Nanobody edits against a cupin domain from Zooshikella ganghwensis

A tryptophan on a beta strand near the N-terminus is the landmark of this site, with aliphatic, aromatic and charged residues around it. The target is a quercetin 2,3-dioxygenase C-terminal cupin domain-containing protein from Zooshikella ganghwensis, possibly just one domain of it, and the binder is a nanobody. All structures and binding outcomes here are computed, and none is measured.

Target sequence: MMHQDAWLYRLRLAPNETMRLSTKNRTGYLHIISGQALLAGQQFTSGDGLGNFSQTPLHLTAGKEGLEGLWFDLPK

Starting nanobody: QVQLVESGGGLVQAGDSLRLSCAASGRTSGIYVMAWFRQAPGKEREFVAAIILVIGSTYYADSVRGRFTISKDNAKNTVNLRMNSLKSEDTAIYYCAAPLDIEIMRVGDGDYYYYWGQGTQVTVSS

Here is the predicted structure of the unmutated complex.
């Protein structure tokens, strides 16, 4: 039996598309495969990671080239 | 296509340590998770440990927590399992595994893993 319940999801957003991500008392982490993500006034690109979104929903906006990434929904 | 090759198995006594290695080759650029599973004779294959390669997070089955450590080597595409305080119930064939393409997966669920090595035998005698 696995002690920790960890889930991974592929995300695909069209250019300028916005998505809401929530972890509900878990740790969220976004890994960017291609394109750009805009979050909290910052831009992130391929190979970047963004973590620790446990307090408020994450409002993620894709850049001009869209976004492909992995969303990690991890235990605290 | 990815090939996984395990090594480091053997016959040891209870209380001993072993280090397993898993070498990945081929098109490994899309491999974001690697895991160890094991299967004892007459039993179902069970999850042992996993590592999320891009962030370094690790996960363990309750039966091995505190005794086993999964890690990524600085050498490219190699994942290791350090097994301390081995017990007879750890006797099994150990498999390295990786997913093909992640749309959704639960890290500890073997049904989400596509690539499997041939396995390496670990035998722990009293």
């Amino acid at each position: 039996m696995m002690h920790q319940d960890a889930w991974l999801y592929r995300l695909r957003l069209a250019p300028n598309e916005t998505m809401r991500l929530s972890t509900k008392n878990r740790t969220g982490y976004l890994h960017i495969i291609s394109g750009q993500a805009l979050l909290a006034g910052q831009q992130f690109t391929s190979g970047d990671g963004l973590g620790n979104f446990s307090q408020t929903p994450l409002h993620l906006t894709a850049g001009k080239e869209g976004l492909e990434g992995l969303w990690f929904d991890l235990p605290k | 296509q990815v090939q996984l090759v395990e090594s480091g198995g053997g016959l040891v006594q209870a209380g001993d340590s072993l280090r397993l290695s898993c070498a990945a080759s081929g098109r490994t650029s899309g491999i974001y998770v690697m895991a160890w599973f094991r299967q004892a004779p007459g039993k179902e294959r069970e999850f042992v440990a996993a590592i999320i390669l891009v962030i370094g997070s690790t996960y363990y089955a309750d039966s091995v927590r505190g005794r086993f450590t999964i890690s990524k080597d600085n050498a490219k595409n190699t994942v290791n399992l350090r097994m301390n305080s081995l017990k007879s119930e750890d006797t099994a064939i150990y498999y390295c595994a990786a997913p093909l393409d992640i749309e959704i997966m639960r890290v500890g669920d073997g049904d989400y893993y596509y690539y499997w090595g041939q396995g390496t035998q670990v035998t722990v005698s009293s």

Numbering runs sequentially along each chain, without an antibody numbering scheme. In the starting model, the binder's CDR3 lies along the target stretch that holds the landmark, Trp7. Binder residues Glu103, Met105 and Val107 form backbone hydrogen bonds with target Arg10, Leu8 and Ala6, like paired strands in a sheet. CDR1 and CDR2 cover neighbouring, largely hydrophobic surface. Every edit is in the binder, and each variant is compared with the baseline, the best design up to that point.

1. What happens when CDR3 takes Met105 to Phe, Gly108 to Met and Asp111 to Asn? Result: Computed binding goes up, and this variant becomes the baseline. Phe105 keeps methionine's backbone hydrogen bond and side-chain contact with target Leu8, now using a more rigid ring. Gly108 only grazed target Met2, whereas Met108 grazes Gln4 and Asp5. Position 111 has no steady contact in either form. Binder Phe47 and Tyr59 lose touch with target Met2, and binder Asp62 loses a hydrogen bond to His3. A better fit against Leu8 is plausible, but no single edit can take the credit.

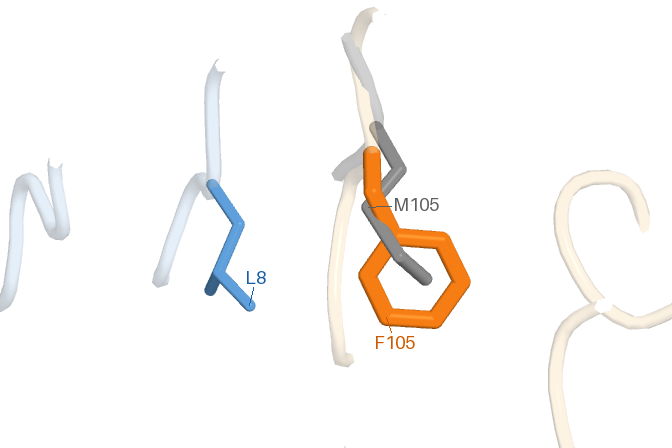
Met105 to Phe beside target Leu8, with the old side chain in gray, the new one in orange and the target in blue. Throughout, dashed lines are the polar contacts of just the one model drawn; the discussion ignores those that don't recur across predictions.

2. How does Ser57 to Arg, in CDR2, affect the design? Result: Predicted binding is essentially unchanged, so the baseline keeps serine. Serine only brushes target Leu74, while the longer arginine rests against it and donates a hydrogen bond to the backbone of Pro75. Meanwhile, binder Arg106 stops packing against target Asp5. The gain and the loss may offset each other.

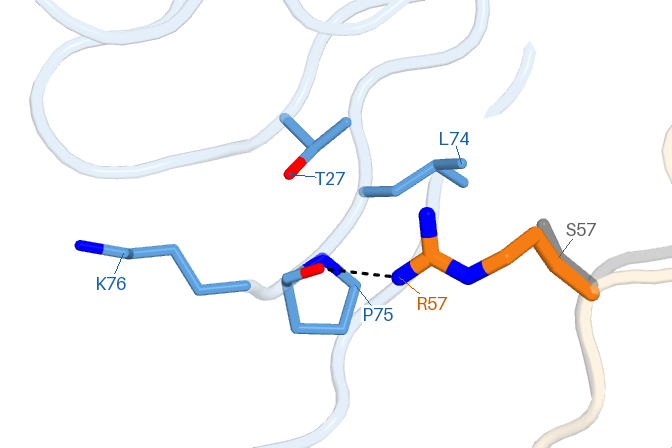
Ser57 to Arg with target Leu74, Pro75 and Lys76.

3. What follows from Tyr32 to His in CDR1? Result: The edit is predicted to diminish binding sharply and is dropped. Tyrosine lies against target Ile33 and Leu70, but with histidine the model cannot place the nanobody reliably. A smaller, more polar ring is probably a poor cover for these aliphatic side chains.

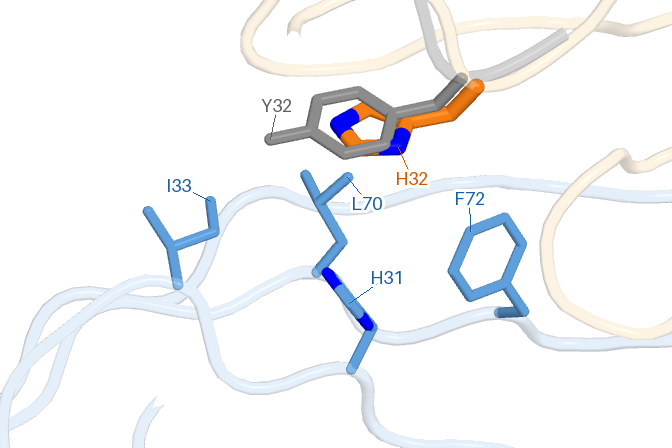
Tyr32 to His near target His31, Ile33, Leu70 and Phe72.

4. What does Phe105 to Arg do in CDR3? Result: Computed binding goes far down, and phenylalanine stays. No dependable pose emerges. Arginine could in principle make the same backbone hydrogen bond to target Leu8, so the likely problem is its side chain. Methionine and phenylalanine both offer that leucine a nonpolar partner, whereas arginine brings a charge that is costly to bury.

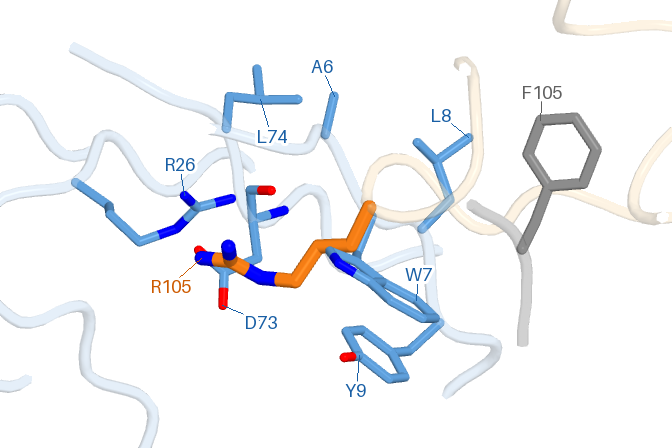
Phe105 to Arg, laid onto the earlier design's pose, among target Ala6, Trp7, Leu8 and Tyr9.

5. How does the design respond to Ile102 to Glu in CDR3? Result: A large drop in binding is predicted, and the edit is discarded. Ile102 nestles against target Leu8 and Leu70 while its backbone hydrogen-bonds to Arg10. With glutamate, the placement of the binder becomes uncertain. Although Arg10 offers a positive charge nearby, the side chain here meets leucines, which probably cannot compensate a carboxylate for lost water.

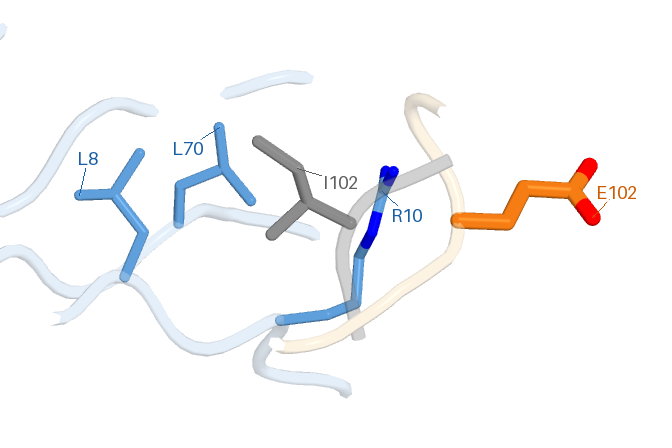
Ile102 to Glu, laid onto the earlier design's pose, with target Leu8, Arg10 and Leu70.

6. What is the effect of Tyr32 to Trp in CDR1? Result: This edit is predicted to diminish binding greatly, so tyrosine remains. The model finds no trustworthy arrangement to replace the tyrosine's contact with target Ile33 and Leu70. Tryptophan has ample nonpolar surface but may be too bulky. Taken with histidine, it suggests that this spot depends on tyrosine's particular size and shape, and that an aromatic ring alone is not enough.

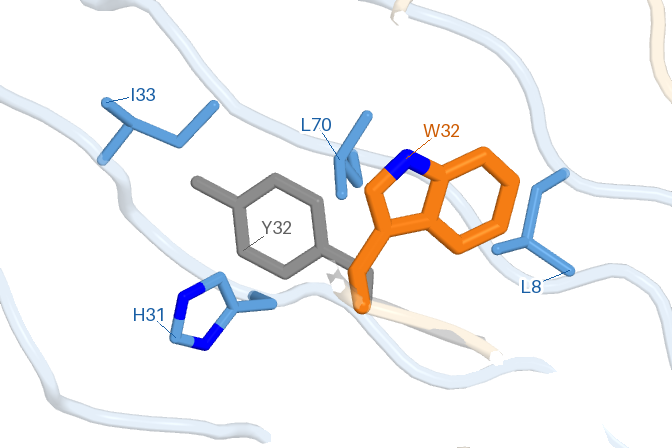
Tyr32 to Trp, laid onto the earlier design's pose, near target Leu8, His31, Ile33 and Leu70.

7. What comes of Ile55 to Phe and Ser57 to Tyr in CDR2, together with Val107 to Ile in CDR3? Result: Computed binding goes down, and the baseline stands. Phe55 keeps isoleucine's contacts with target Tyr29 and Phe72 and adds His31. Tyr57 goes beyond serine's light touch, leaning on Leu74 and hydrogen-bonding to the Pro75 backbone. Ile107 meets Ala6 as valine did, backbone bond included. These contacts do not explain the decline, but they show that more contact need not mean better predicted binding.

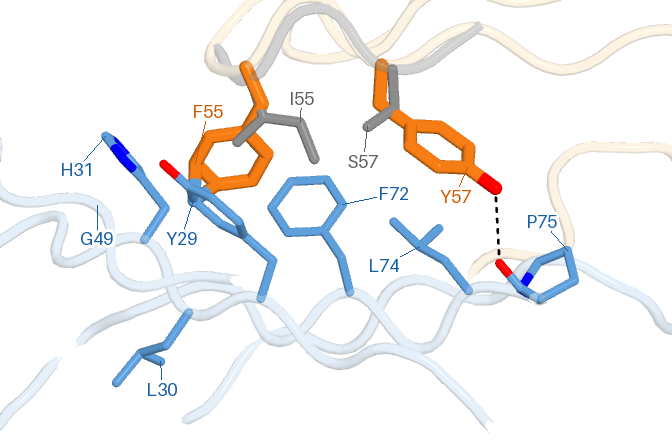
Ile55 to Phe and Ser57 to Tyr with target Tyr29, His31, Phe72, Leu74 and Pro75.

8. Where does Tyr32 to Asn in CDR1, combined with Ile102 to Leu and Glu103 to Thr in CDR3, leave the design? Result: Predicted binding falls steeply, and none of the edits is kept. The complex can no longer be modelled with confidence. Asparagine gives up the ring that covered target Ile33 and Leu70, and leucine reshapes the side chain facing Leu8 and Leu70. Threonine lacks the charge for glutamate's salt bridge to target Arg12. The earlier edits at position 32 make asparagine a suspect, but the effects are not separated.

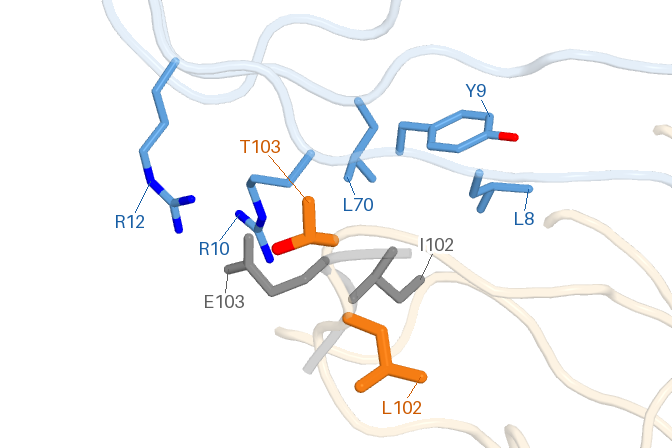
Glu103 to Thr and Ile102 to Leu, laid onto the earlier design's pose, with target Leu8, Arg10, Arg12 and Leu70.

9. What does Tyr59 to Phe in CDR2 bring? Result: The edit is predicted to boost binding and is carried into a new baseline. Both rings sit against target Ala6 and Pro75, and binder Met108 now settles against target Asp5. The edit removes only a hydroxyl, which was making no evident hydrogen bond to the target. A fully nonpolar ring may suit alanine and proline better.

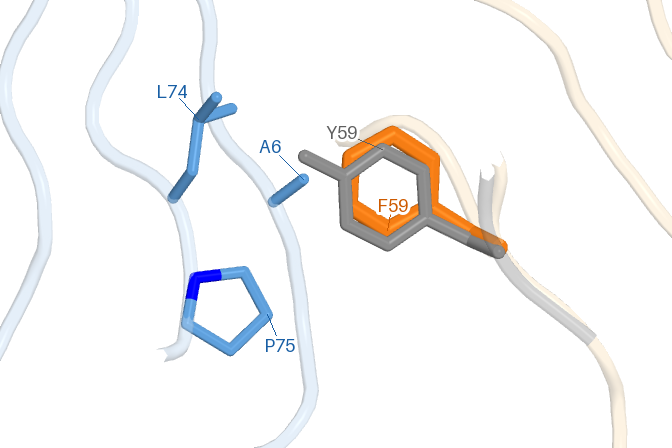
Tyr59 to Phe beside target Ala6, Leu74 and Pro75.

10. How does Ile104 to Leu in CDR3 compare? Result: Computed binding goes down, so isoleucine is retained. Either side chain contacts target Trp7 and Tyr9, so the partners alone give no explanation. Isoleucine branches closer to the backbone, which favors an extended strand and may also fit these rings more snugly.

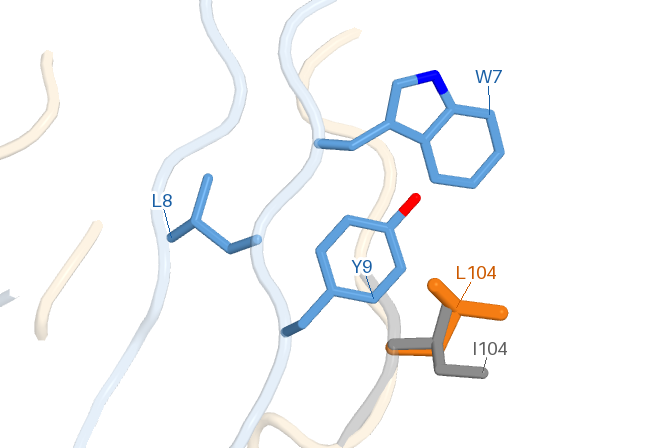
Ile104 to Leu with target Trp7, Leu8 and Tyr9.

11. What if Phe59 to Ala in CDR2 accompanies Phe105 to Tyr and Val107 to Ala in CDR3? Result: The combination is predicted to diminish binding severely and is set aside. It yields no reliable docked structure. The alanines strip away nonpolar surface that met target Ala6 and, from position 59, Pro75. Tyr105 adds a hydroxyl to the ring beside target Leu8. Any of these could contribute.

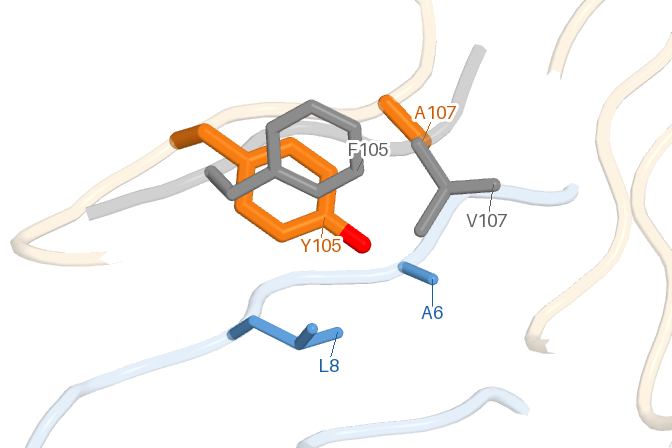
Phe105 to Tyr and Val107 to Ala next to target Ala6 and Leu8.

12. How does a variant with Phe59 to Tyr in CDR2, plus Met108 to Gly and Gly110 to Lys in CDR3, fare? Result: Computed binding goes down by a wide margin, leaving the baseline in place. Tyr59 keeps target Ala6 and Pro75 and also reaches Gln4. Gly108 gives up methionine's contact with Asp5 and merely skims Met2, and binder Arg106 also loses its packing against Asp5. Position 110 makes no lasting contact before or after. Undoing the edit from variant 9 probably explains part of the drop, and a more flexible or reshaped CDR3 may add to it.

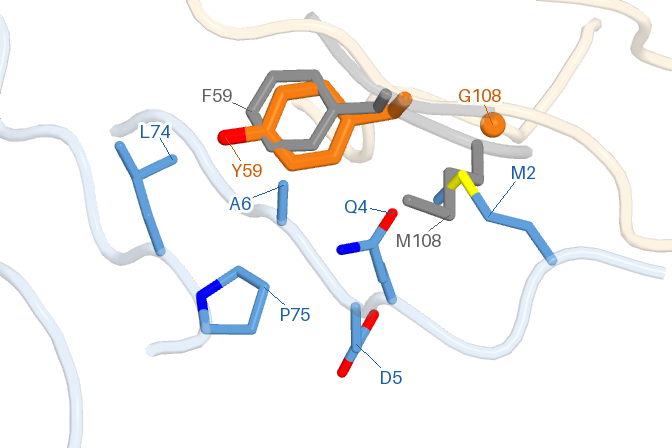
Phe59 to Tyr and Met108 to Gly with target Met2, Gln4, Asp5, Ala6 and Pro75.

13. What results from Tyr32 to Ala in CDR1 with Arg106 to Gly and Tyr112 to Arg in CDR3? Result: Predicted binding is much weaker, and these edits go no further. The model cannot settle on a binding mode. Alanine removes the ring lying on target Ile33 and Leu70. Glycine removes the side chain that formed a salt bridge with Asp5 and lay against Trp7. Arg112 replaces a tyrosine that only just reached Trp7. The first two look like the larger losses, though that is an inference.

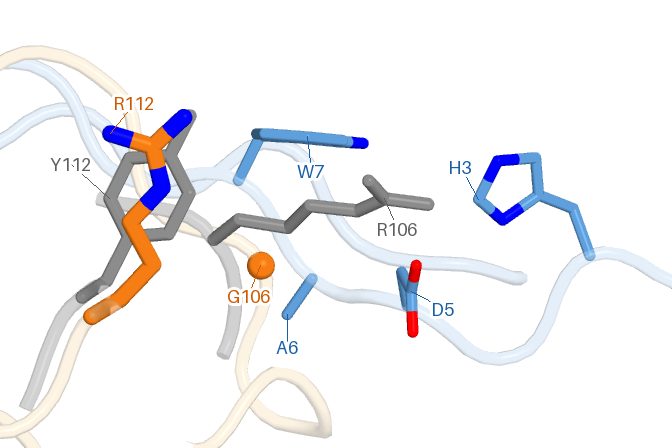
Arg106 to Gly and Tyr112 to Arg near target Asp5 and Trp7.

14. What do Ile102 to Leu, Glu103 to Asp and Met108 to Gly, all in CDR3, do together? Result: Computed binding goes sharply down, and the baseline is unchanged. The resulting pose is too uncertain to read. Aspartate keeps the negative charge but may be too short to lie along target Arg10 and reach Arg12. Leucine alters the fit at Leu8 and Leu70, and glycine removes the side chain touching Asp5. Even conservative swaps may matter here, although none is tested alone.

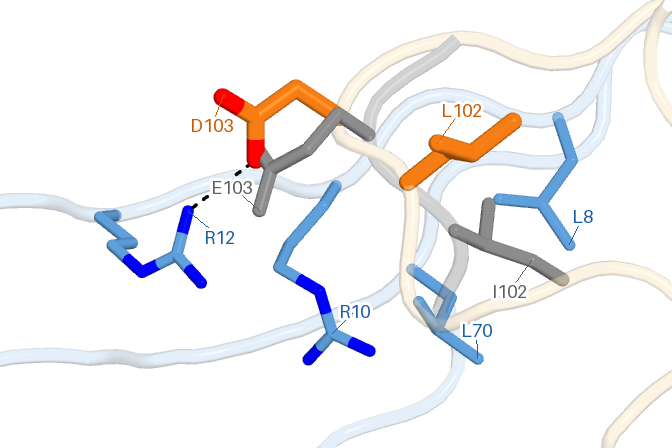
Glu103 to Asp and Ile102 to Leu with target Leu8, Arg10, Arg12 and Leu70.

15. What is the outcome of Ser57 to Gly and Phe59 to Tyr in CDR2, with Ile102 to Ser in CDR3? Result: These edits are predicted to diminish binding heavily and are not adopted. Their placement on the target is unresolved. Glycine removes a faint contact with target Leu74, and tyrosine returns the hydroxyl to the ring by Ala6 and Pro75. Serine is small and polar where isoleucine met Leu8 and Leu70. That loss is a likely contributor, consistent with variant 5.

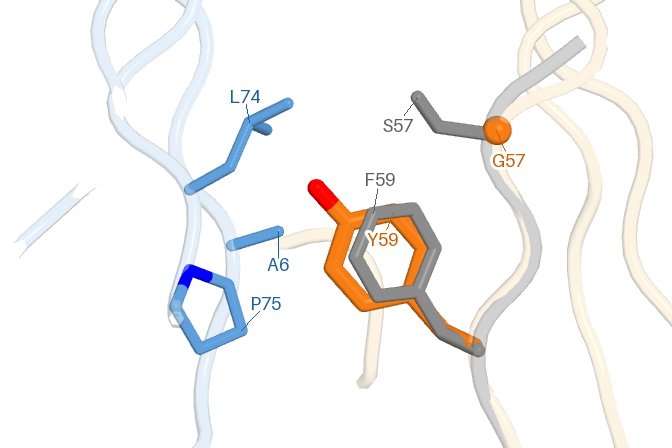
Phe59 to Tyr and Ser57 to Gly, laid onto the earlier design's pose, near target Ala6, Leu74 and Pro75.

16. What does Ser57 to Arg in CDR2 do on the present baseline? Result: Computed binding goes up, and the edit is kept. As in variant 2, arginine turns a glancing contact with target Leu74 into a firm one and hydrogen-bonds to the Pro75 backbone. Binder Tyr112 now rests against target Trp7, while binder Arg106 and Met108 stop packing against Asp5. The only sequence difference from variant 2 is Phe59, so the value of arginine may depend on this neighbour. The contacts do not fully explain why.

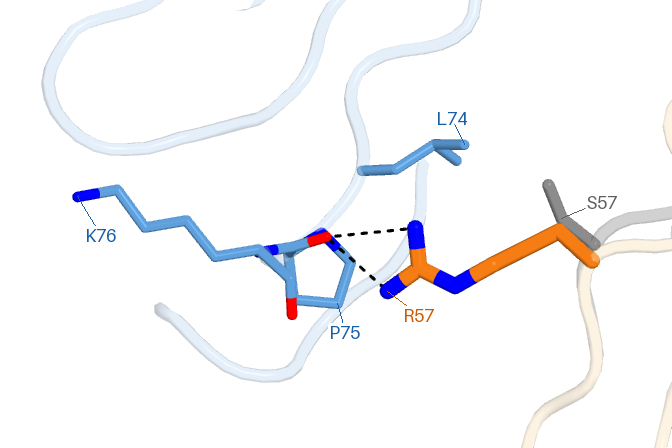
Ser57 to Arg alongside target Leu74, Pro75 and Lys76.

Variant 16 is the best design overall, carrying Ser57 to Arg, Tyr59 to Phe, Met105 to Phe, Gly108 to Met and Asp111 to Asn. Its predicted binding is far better than that of the starting nanobody, and its interface is modelled with confidence.

Final nanobody: QVQLVESGGGLVQAGDSLRLSCAASGRTSGIYVMAWFRQAPGKEREFVAAIILVIGRTFYADSVRGRFTISKDNAKNTVNLRMNSLKSEDTAIYYCAAPLDIEIFRVMDGNYYYYWGQGTQVTVSS

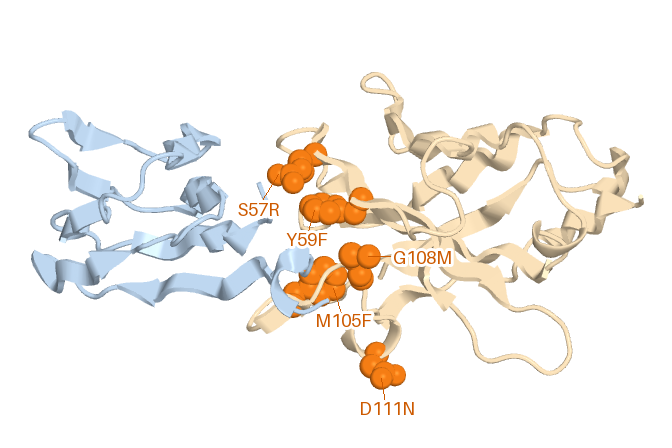
The whole final complex, with the target in pale blue, the binder in pale orange and the side chains that differ from the start as orange spheres.

For this target, the predictions favor a CDR3 that pairs its backbone with target Ala6, Leu8 and Arg10 and presents closely fitted nonpolar side chains. These are binder Ile102 against Leu8 and Leu70, Ile104 against Trp7 and Tyr9, Phe105 against Leu8, and Val107 against Ala6. Binder Glu103 and Arg106 supply salt bridges to target Arg12 and Asp5, though neither is edited in isolation.

Outside CDR3, the predictions favor binder Tyr32 over target Ile33 and Leu70, and Phe59 against Ala6 and Pro75. With Phe59 present, they also favor Arg57 reaching Leu74 and the Pro75 backbone. Binder Ile52, Val54 and Ile55 complete the nonpolar cover around target Phe72. The predictions argue against glutamate at 102, arginine at 105, leucine at 104 and the replacements tried for Tyr32, and they give no support to adding bulk simply to gain contacts.